The site on the ethanolamine utilization protein EutM posed a problem of mixed chemistry: a binder had to cover a patch of aliphatic and aromatic side chains while accommodating the acidic and basic residues beside it. All structures here were computed, and every statement about binding rests on a prediction for the interface, not on a measurement.

Target sequence: MNQALGLIETRGLVAAIEAADAMVKAARVTFLGRQKVRGGLTAVMVSGDVGAVKAAVDAGSAACQRVGTLVSAHVIPRPADDIAAMMPALPDKKRSRTVTKKRPQRRTKRTGRKKK

Starting minibinder, 66 residues: SAREERIAYLKQMIPTLRTFIGMLEEFLADKEHPENNPKNRRLAKRIKAGYEKRLAAHEAELAALQ

Predicted starting complex, target first:
Amino acid sequence: MNQALGLIETRGLVAAIEAADAMVKAARVTFLGRQKVRGGLTAVMVSGDVGAVKAAVDAGSAACQRVGTLVSAHVIPRPADDIAAMMPALPDKKRSRTVTKKRPQRRTKRTGRKKK
Amino acid sequence: SAREERIAYLKQMIPTLRTFIGMLEEFLADKEHPENNPKNRRLAKRIKAGYEKRLAAHEAELAALQ
């Protein structure tokens, strides 16, 4: 496991998104997702080379304070294998299967089979 | 190679911006969310509009480089 993990915890989703945006703009890191944390806190996570993750977390910490409250920031240079399994379950952007977000009804042949 | 690096960056950033926009849309639609108050709604709309503008610019830049 050579990827470092960066995590920023904020109060409120908007600050978390601003932190995530700043992180991905500041360095070559991949946004992994967000996770709701108890007490209305939100965490956002990125992965990448340890130097990139450190730069990203620094930038994200500064940016989120413009719109909300930074609660914590962490860089984990060599996370244990189990931490990768505990990552948010939302990072599917790599698949590019862009059909799951809209209306889930696939009525491709509604006109053909109307049973009474 | 600088062109190739820029294309790779844009290809990564475009889906990331779409994800941010989607998260803000979900927040705005969830009126029962504890943080969904008028101040936070205004902020979310402003930030979403900024991401949409950046997304369009990145899509145009990628198209121009290809």

In the starting model, binder helix 1 laid Phe20, Met23, Leu24 and Phe27 across the nonpolar patch around target Ile17, while helix 2 contributed Leu43, Ile47, Tyr51 and Arg54. A script chose the substitutions, and each variant was compared with the best design so far, called the template.

Trial 1, F27W, left predicted affinity about the same. In helix 1, binder Phe27 had rested against target Leu13. The tryptophan variant could not be placed reliably, so the fit of its larger ring remained unknown, and the template was unchanged.

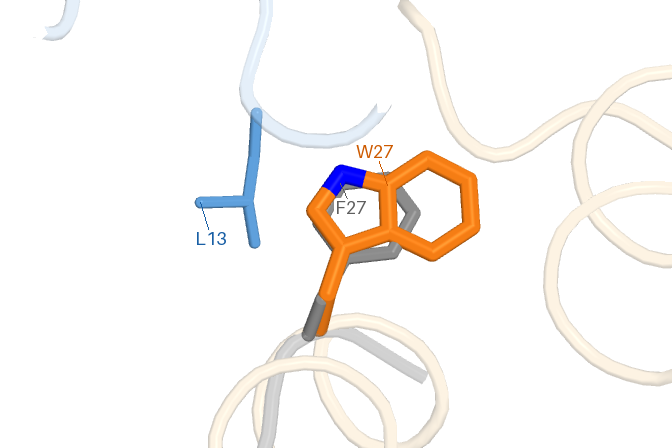
F27W near target Leu13, with the old side chain in gray, the new one in orange and the target in blue. Here and below, any dashes link polar atoms that lie close in one sampled model; the description keeps to bonds found in a majority of the models.

In trial 2, G50R was predicted to strengthen binding. Binder Gly50 in helix 2 had made no consistent contact, whereas arginine formed a salt bridge with target Glu18. A long cationic side chain apparently reached a carboxylate that glycine could not engage. G50R was carried forward.

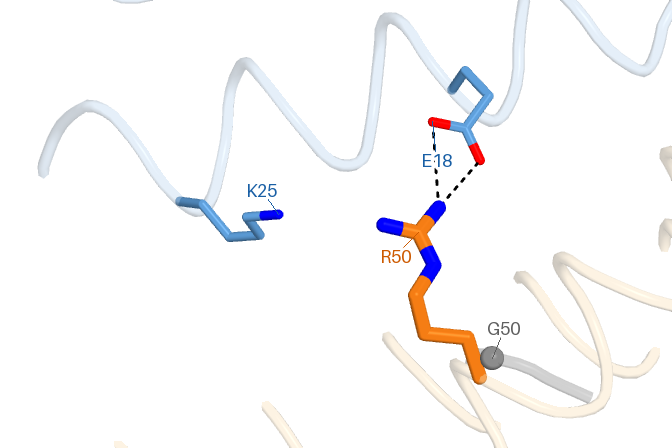
G50R with target Glu18 and Lys25.

Trial 3, R54E, had a neutral predicted effect and was not kept. Binder Arg54 in helix 2 had paired with target Asp21 while lying near the like-charged Lys25. Glutamate reversed this arrangement, pairing with Lys25 and approaching Asp21, so attraction and repulsion plausibly traded places. Binder Tyr51 also lost a hydrogen bond to target Glu18.

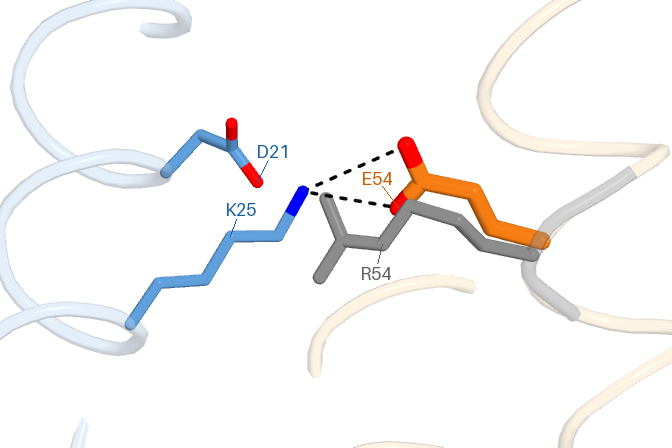
R54E with target Asp21 and Lys25.

With M23E in trial 4, predicted affinity fell. Binder Met23 in helix 1 had contacted target Ile17, Phe31 and Arg34. Glutamate kept only Arg34, forming a salt bridge to it, while binder Glu26 lost its own bridge to that residue. The variant seemed to give up nonpolar contact merely to exchange one ion pair for another.

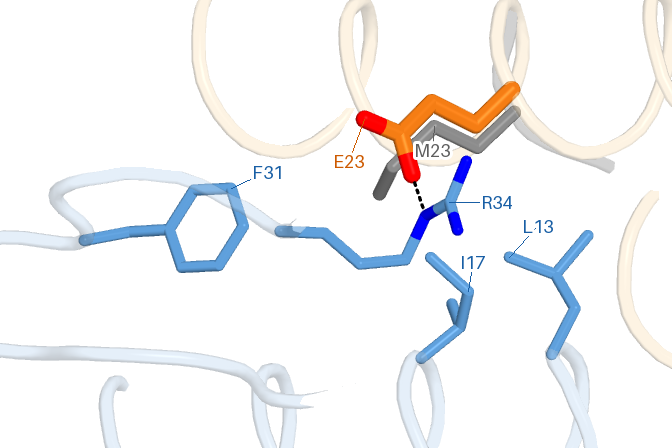
M23E with target Leu13, Ile17, Phe31 and Arg34.

Trial 5 combined T16I with R50Y and greatly underperformed in silico. Binder Thr16 in helix 1 had only grazed target Phe31, while Arg50 had paired with target Glu18. No dependable pose emerged. Tyrosine could not have supplied that salt bridge, but the effects of the two substitutions were not separable.

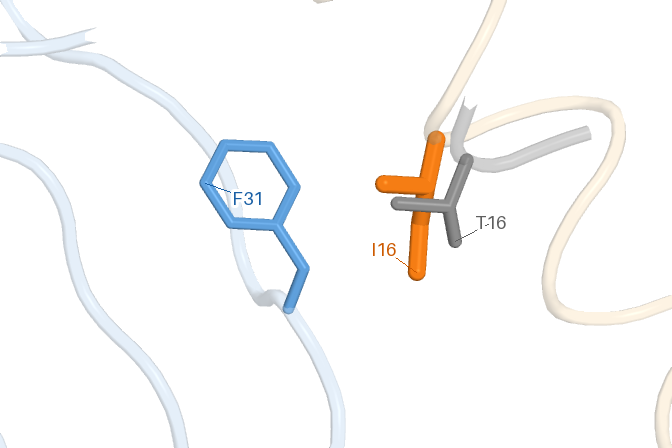
T16I beside target Phe31.

E35K, in trial 6, was expected to reduce affinity. Glu35, in a binder loop, had lightly touched target Arg11 and Gly12; lysine brushed only Arg11, and binder Thr16 gained contact with target Val24. Placing a positive charge near arginine may have been unfavorable, although such faint contacts explained little.

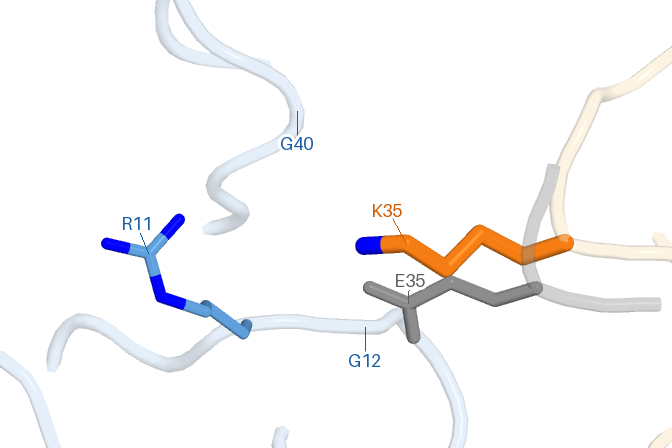
E35K with target Arg11, Gly12 and Gly40.

Trial 7 introduced R54K, and predicted affinity fell sharply. Binder Arg54 had bridged to target Asp21, but the lysine variant could not be positioned with confidence. Because lysine preserved the charge, and glutamate had been tolerated here, charge alone did not account for the result.

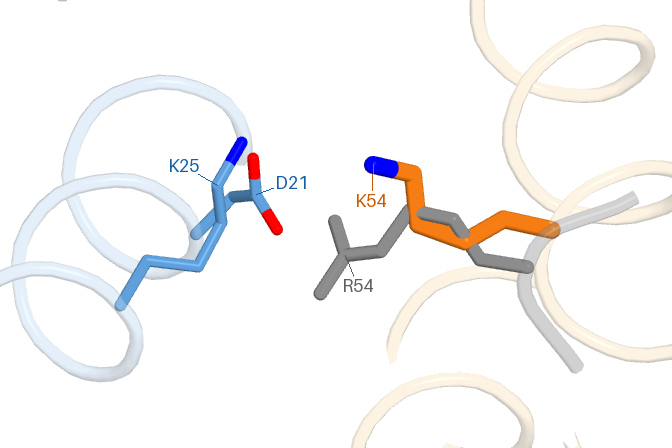
R54K with target Asp21 and Lys25.

In trial 8, M23F outperformed the template in silico and was adopted. Like methionine, binder Phe23 lay against target Ile17, Phe31 and Arg34, and its rigid ring may have filled that space better. Elsewhere, binder Thr16 gained packing with target Val24, and binder Tyr51 gained a hydrogen bond to the backbone of target Ile17.

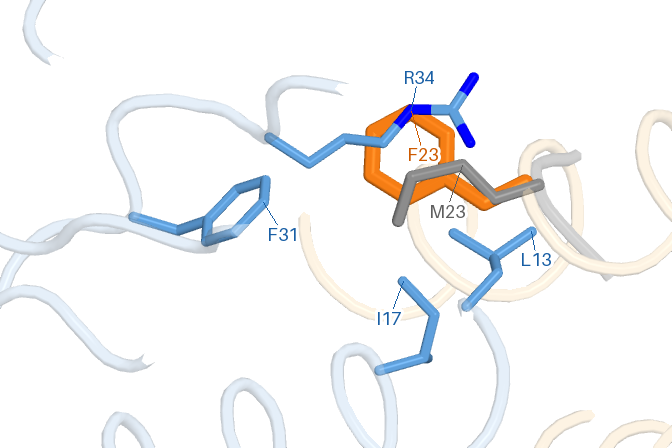
M23F with target Leu13, Ile17, Phe31 and Arg34.

Trial 9 paired F20Y with L43V, and the predicted effect was strongly negative. Binder Phe20 had nestled among target Ile17, Ala20, Asp21, Val24 and Phe31, while binder Leu43 had met target Val14 and Val67. The variant's placement was uncertain. Burying a hydroxyl or shortening the leucine could each have been costly, and this trial did not distinguish them.

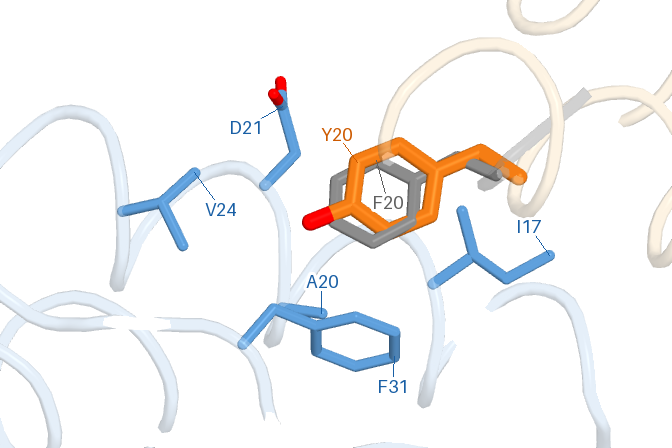
F20Y with target Ile17, Ala20, Asp21, Val24 and Phe31.

Together, E26Y and E35R in trial 10 were predicted to weaken binding greatly. Binder Glu26 in helix 1 had paired with target Arg34, and binder Glu35 had skimmed target Gly12, Leu13 and Gly40. No reliable complex was obtained. Removing the ion pair and reversing the loop charge were both possible causes.

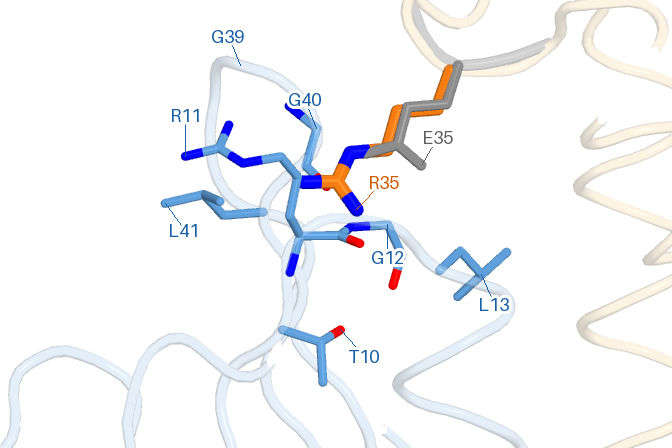
E35R, with the variant laid onto the earlier design's pose, near target residues including Arg11, Gly12, Leu13 and Gly40.

In trial 11, F20D with F27W produced a large fall in predicted affinity. The two binder phenylalanines had covered target residues including Leu13, Ile17 and Val24, and their replacements could not be located confidently. F27W alone had been neutral on an earlier template, so suspicion fell mainly on placing aspartate in largely nonpolar surroundings.

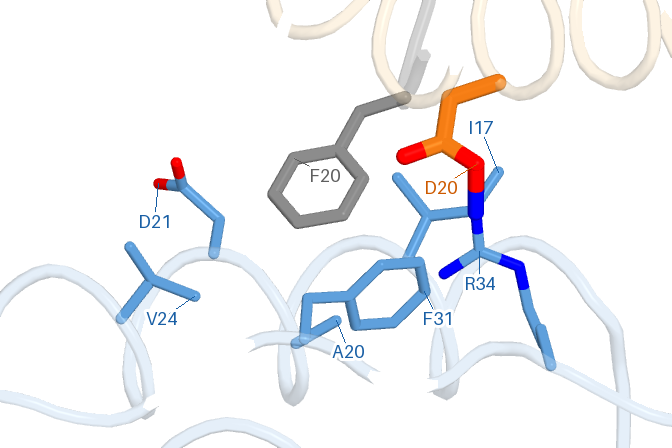
F20D with target Ile17, Ala20, Asp21, Val24, Phe31 and Arg34.

Trial 12, E35D plus R50H, was expected to reduce affinity severely. The template had held light loop contacts through Glu35 and a bridge from Arg50 to target Glu18; the variant gave no trustworthy pose. Histidine, shorter and mostly neutral, was probably a poor substitute in that bridge, although the shortened loop side chain could also have contributed.

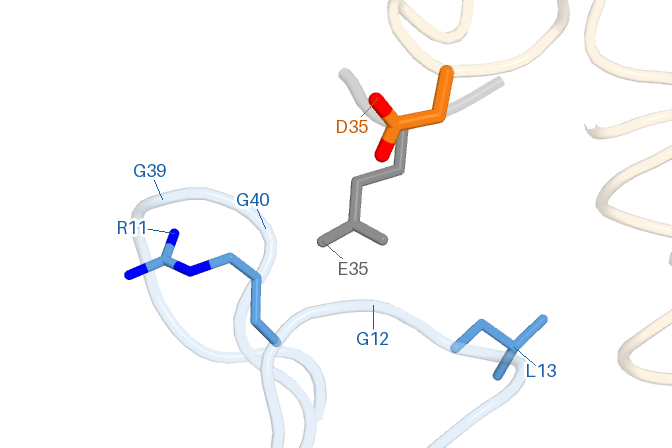
E35D with target Arg11, Gly12, Leu13, Gly39 and Gly40.

L17Y and E26Q, both in helix 1, underperformed by a wide margin in silico in trial 13. Binder Tyr17 hydrogen-bonded to target Asp21, which leucine had scarcely reached, and Gln26 replaced the salt bridge to target Arg34 with a hydrogen bond. Binder Thr16 lost its packing with target Val24, and binder Tyr51 its bond to the target Ile17 backbone. The new hydrogen bonds apparently did not offset these losses, though neither substitution was tested alone.

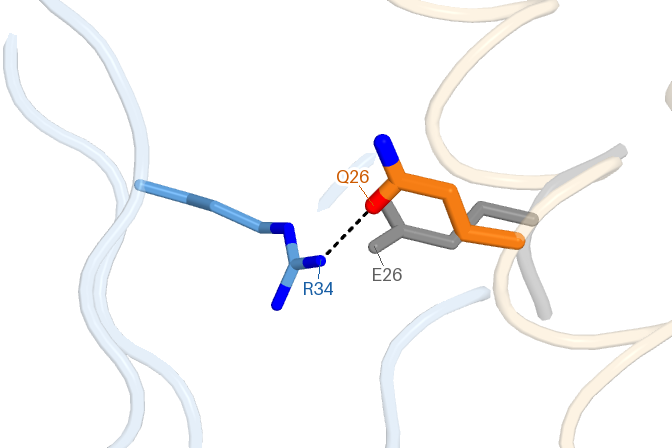
E26Q beside target Arg34.

Trial 14 tested L43V alone, with a strongly negative predicted effect. Binder Leu43 in helix 2 had spanned target Val14 and Val67, whereas valine reached only Val14. Binder Phe23 gained contact with target Leu13, but binder Thr16 and Tyr51 lost their respective interactions with target Val24 and Glu18. Leucine's extra reach appeared important, and its loss might have sufficed to explain trial 9.

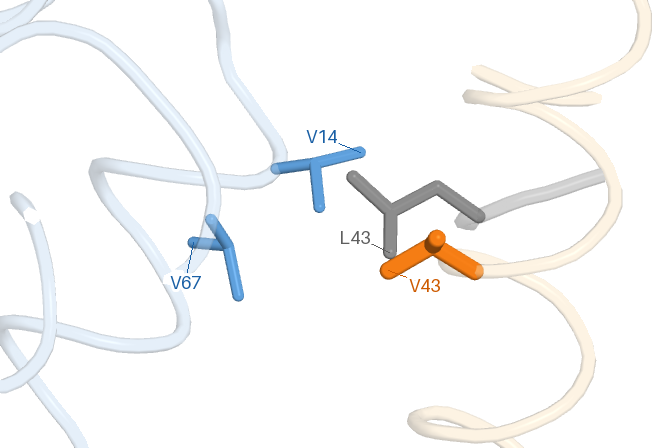
L43V with target Val14 and Val67.

M13Q, in trial 15, was expected to enhance affinity and entered the template. Binder Met13 in helix 1 had leaned on target Val24; glutamine instead hydrogen-bonded to that residue's backbone. An amide of similar length evidently could use a backbone polar group, which may have been worth more than the nonpolar contact.

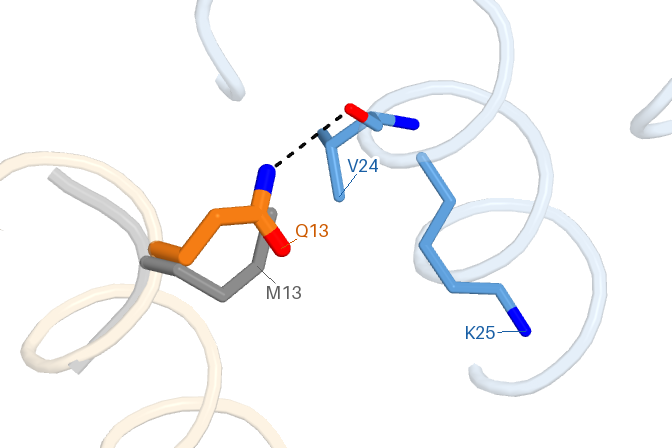
M13Q with target Val24 and Lys25.

In trial 16, F20L was predicted to weaken binding. Binder Leu20 retained contact with target Ile17, Ala20, Asp21 and Phe31 but no longer reached Val24. Hydrophobicity alone therefore seemed insufficient, and the breadth of the phenyl ring probably mattered.

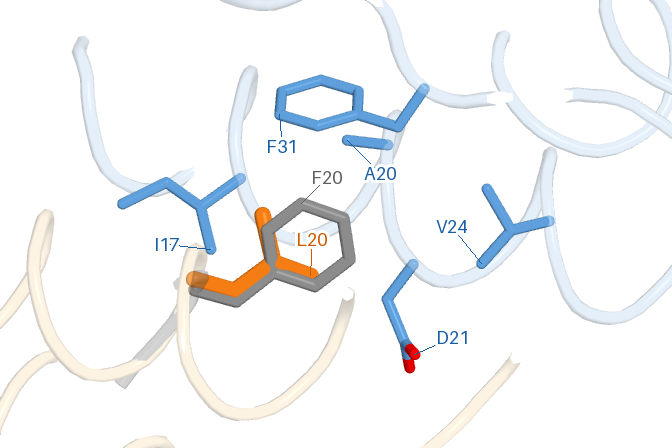
F20L with target Ile17, Ala20, Asp21, Val24 and Phe31.

Trial 17 combined T19I with Y51V, and predicted affinity rose; both were retained. Binder position 19 in helix 1 only brushed target Phe31, before and after. In helix 2, Tyr51 had packed against target Ile17 and Asp21 and hydrogen-bonded to Glu18 and the Ile17 backbone, whereas valine merely grazed Asp21. Binder Tyr9, Thr16 and Ala44 gained packing with target Arg28, Phe31 and Val14, respectively, while binder Glu26 lost its bridge to target Arg34. The helices may have settled differently, but neither substitution could be credited alone.

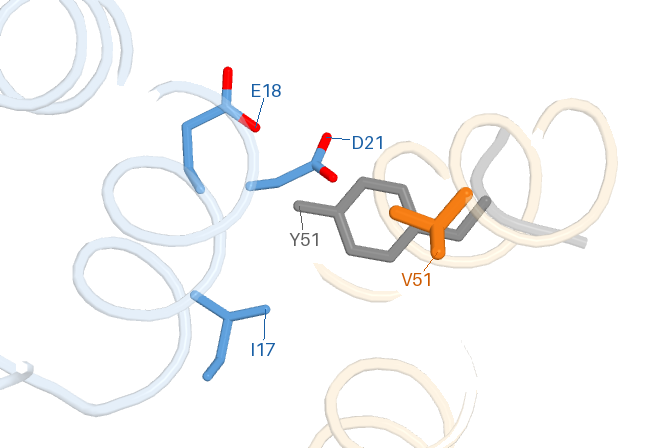
Y51V with target Ile17, Glu18 and Asp21.

F23D, in trial 18, made no clear difference to predicted affinity and was not adopted. Binder Phe23 had lain against target Ile17, Phe31 and Arg34; aspartate kept Ile17, lost Phe31 and formed a salt bridge with Arg34. Unlike glutamate in trial 4, it displaced no bridge from binder Glu26, which might explain why this acid broke even.

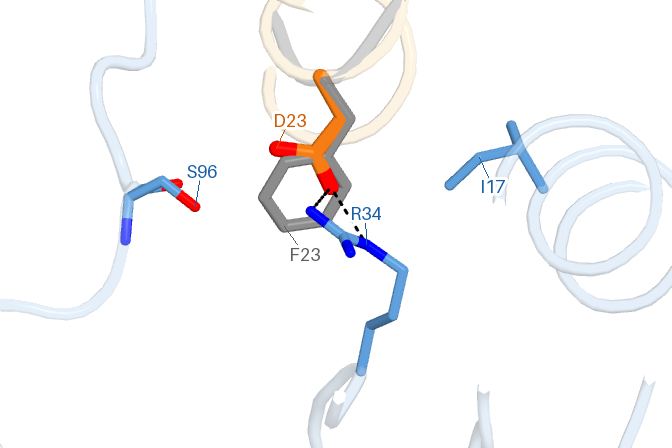
F23D, with the old binder laid onto the new pose, near target Ile17, Arg34 and Ser96.

The best design was that of trial 17, carrying M13Q, T19I, M23F, G50R and Y51V. It far outperformed the starting design in silico, and its interface was predicted with confidence.

Final sequence: SAREERIAYLKQQIPTLRIFIGFLEEFLADKEHPENNPKNRRLAKRIKARVEKRLAAHEAELAALQ

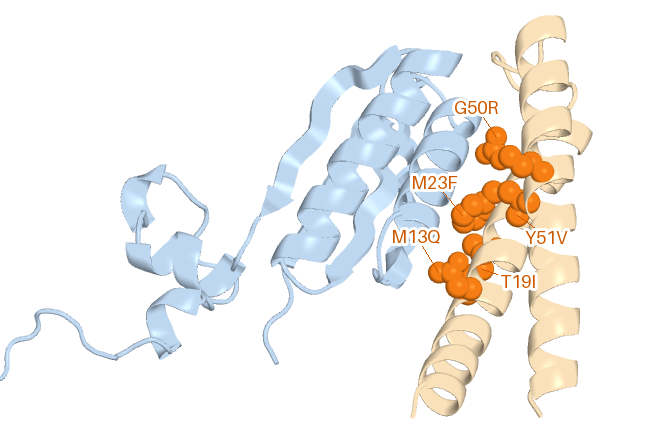
The final complex, with the target in pale blue, the binder in pale orange and side chains that differ from the start as orange spheres.

Overall, the predictions favored a nonpolar core with polar partners around it. Binder position 20 did best with phenylalanine among target Ile17, Val24 and Phe31, and position 43 with leucine, long enough to span target Val14 and Val67. Position 23 favored phenylalanine over methionine, although aspartate paired with target Arg34 matched it in the final template. Around this core, the models preferred binder Gln13 for the backbone of target Val24, and binder Arg50, which ultimately bridged target Glu18 and Asp21. Binder position 54 accepted arginine or glutamate opposite target Asp21 and Lys25, while binder Ile19 and Val51 were supported only as a pair. The predictions argued against smaller side chains at binder positions 20 and 43, glutamate at 23 and lysine at 35 or 54. On the less direct evidence of paired substitutions, they also disfavored aspartate at 20 and replacing Arg50 or Glu26.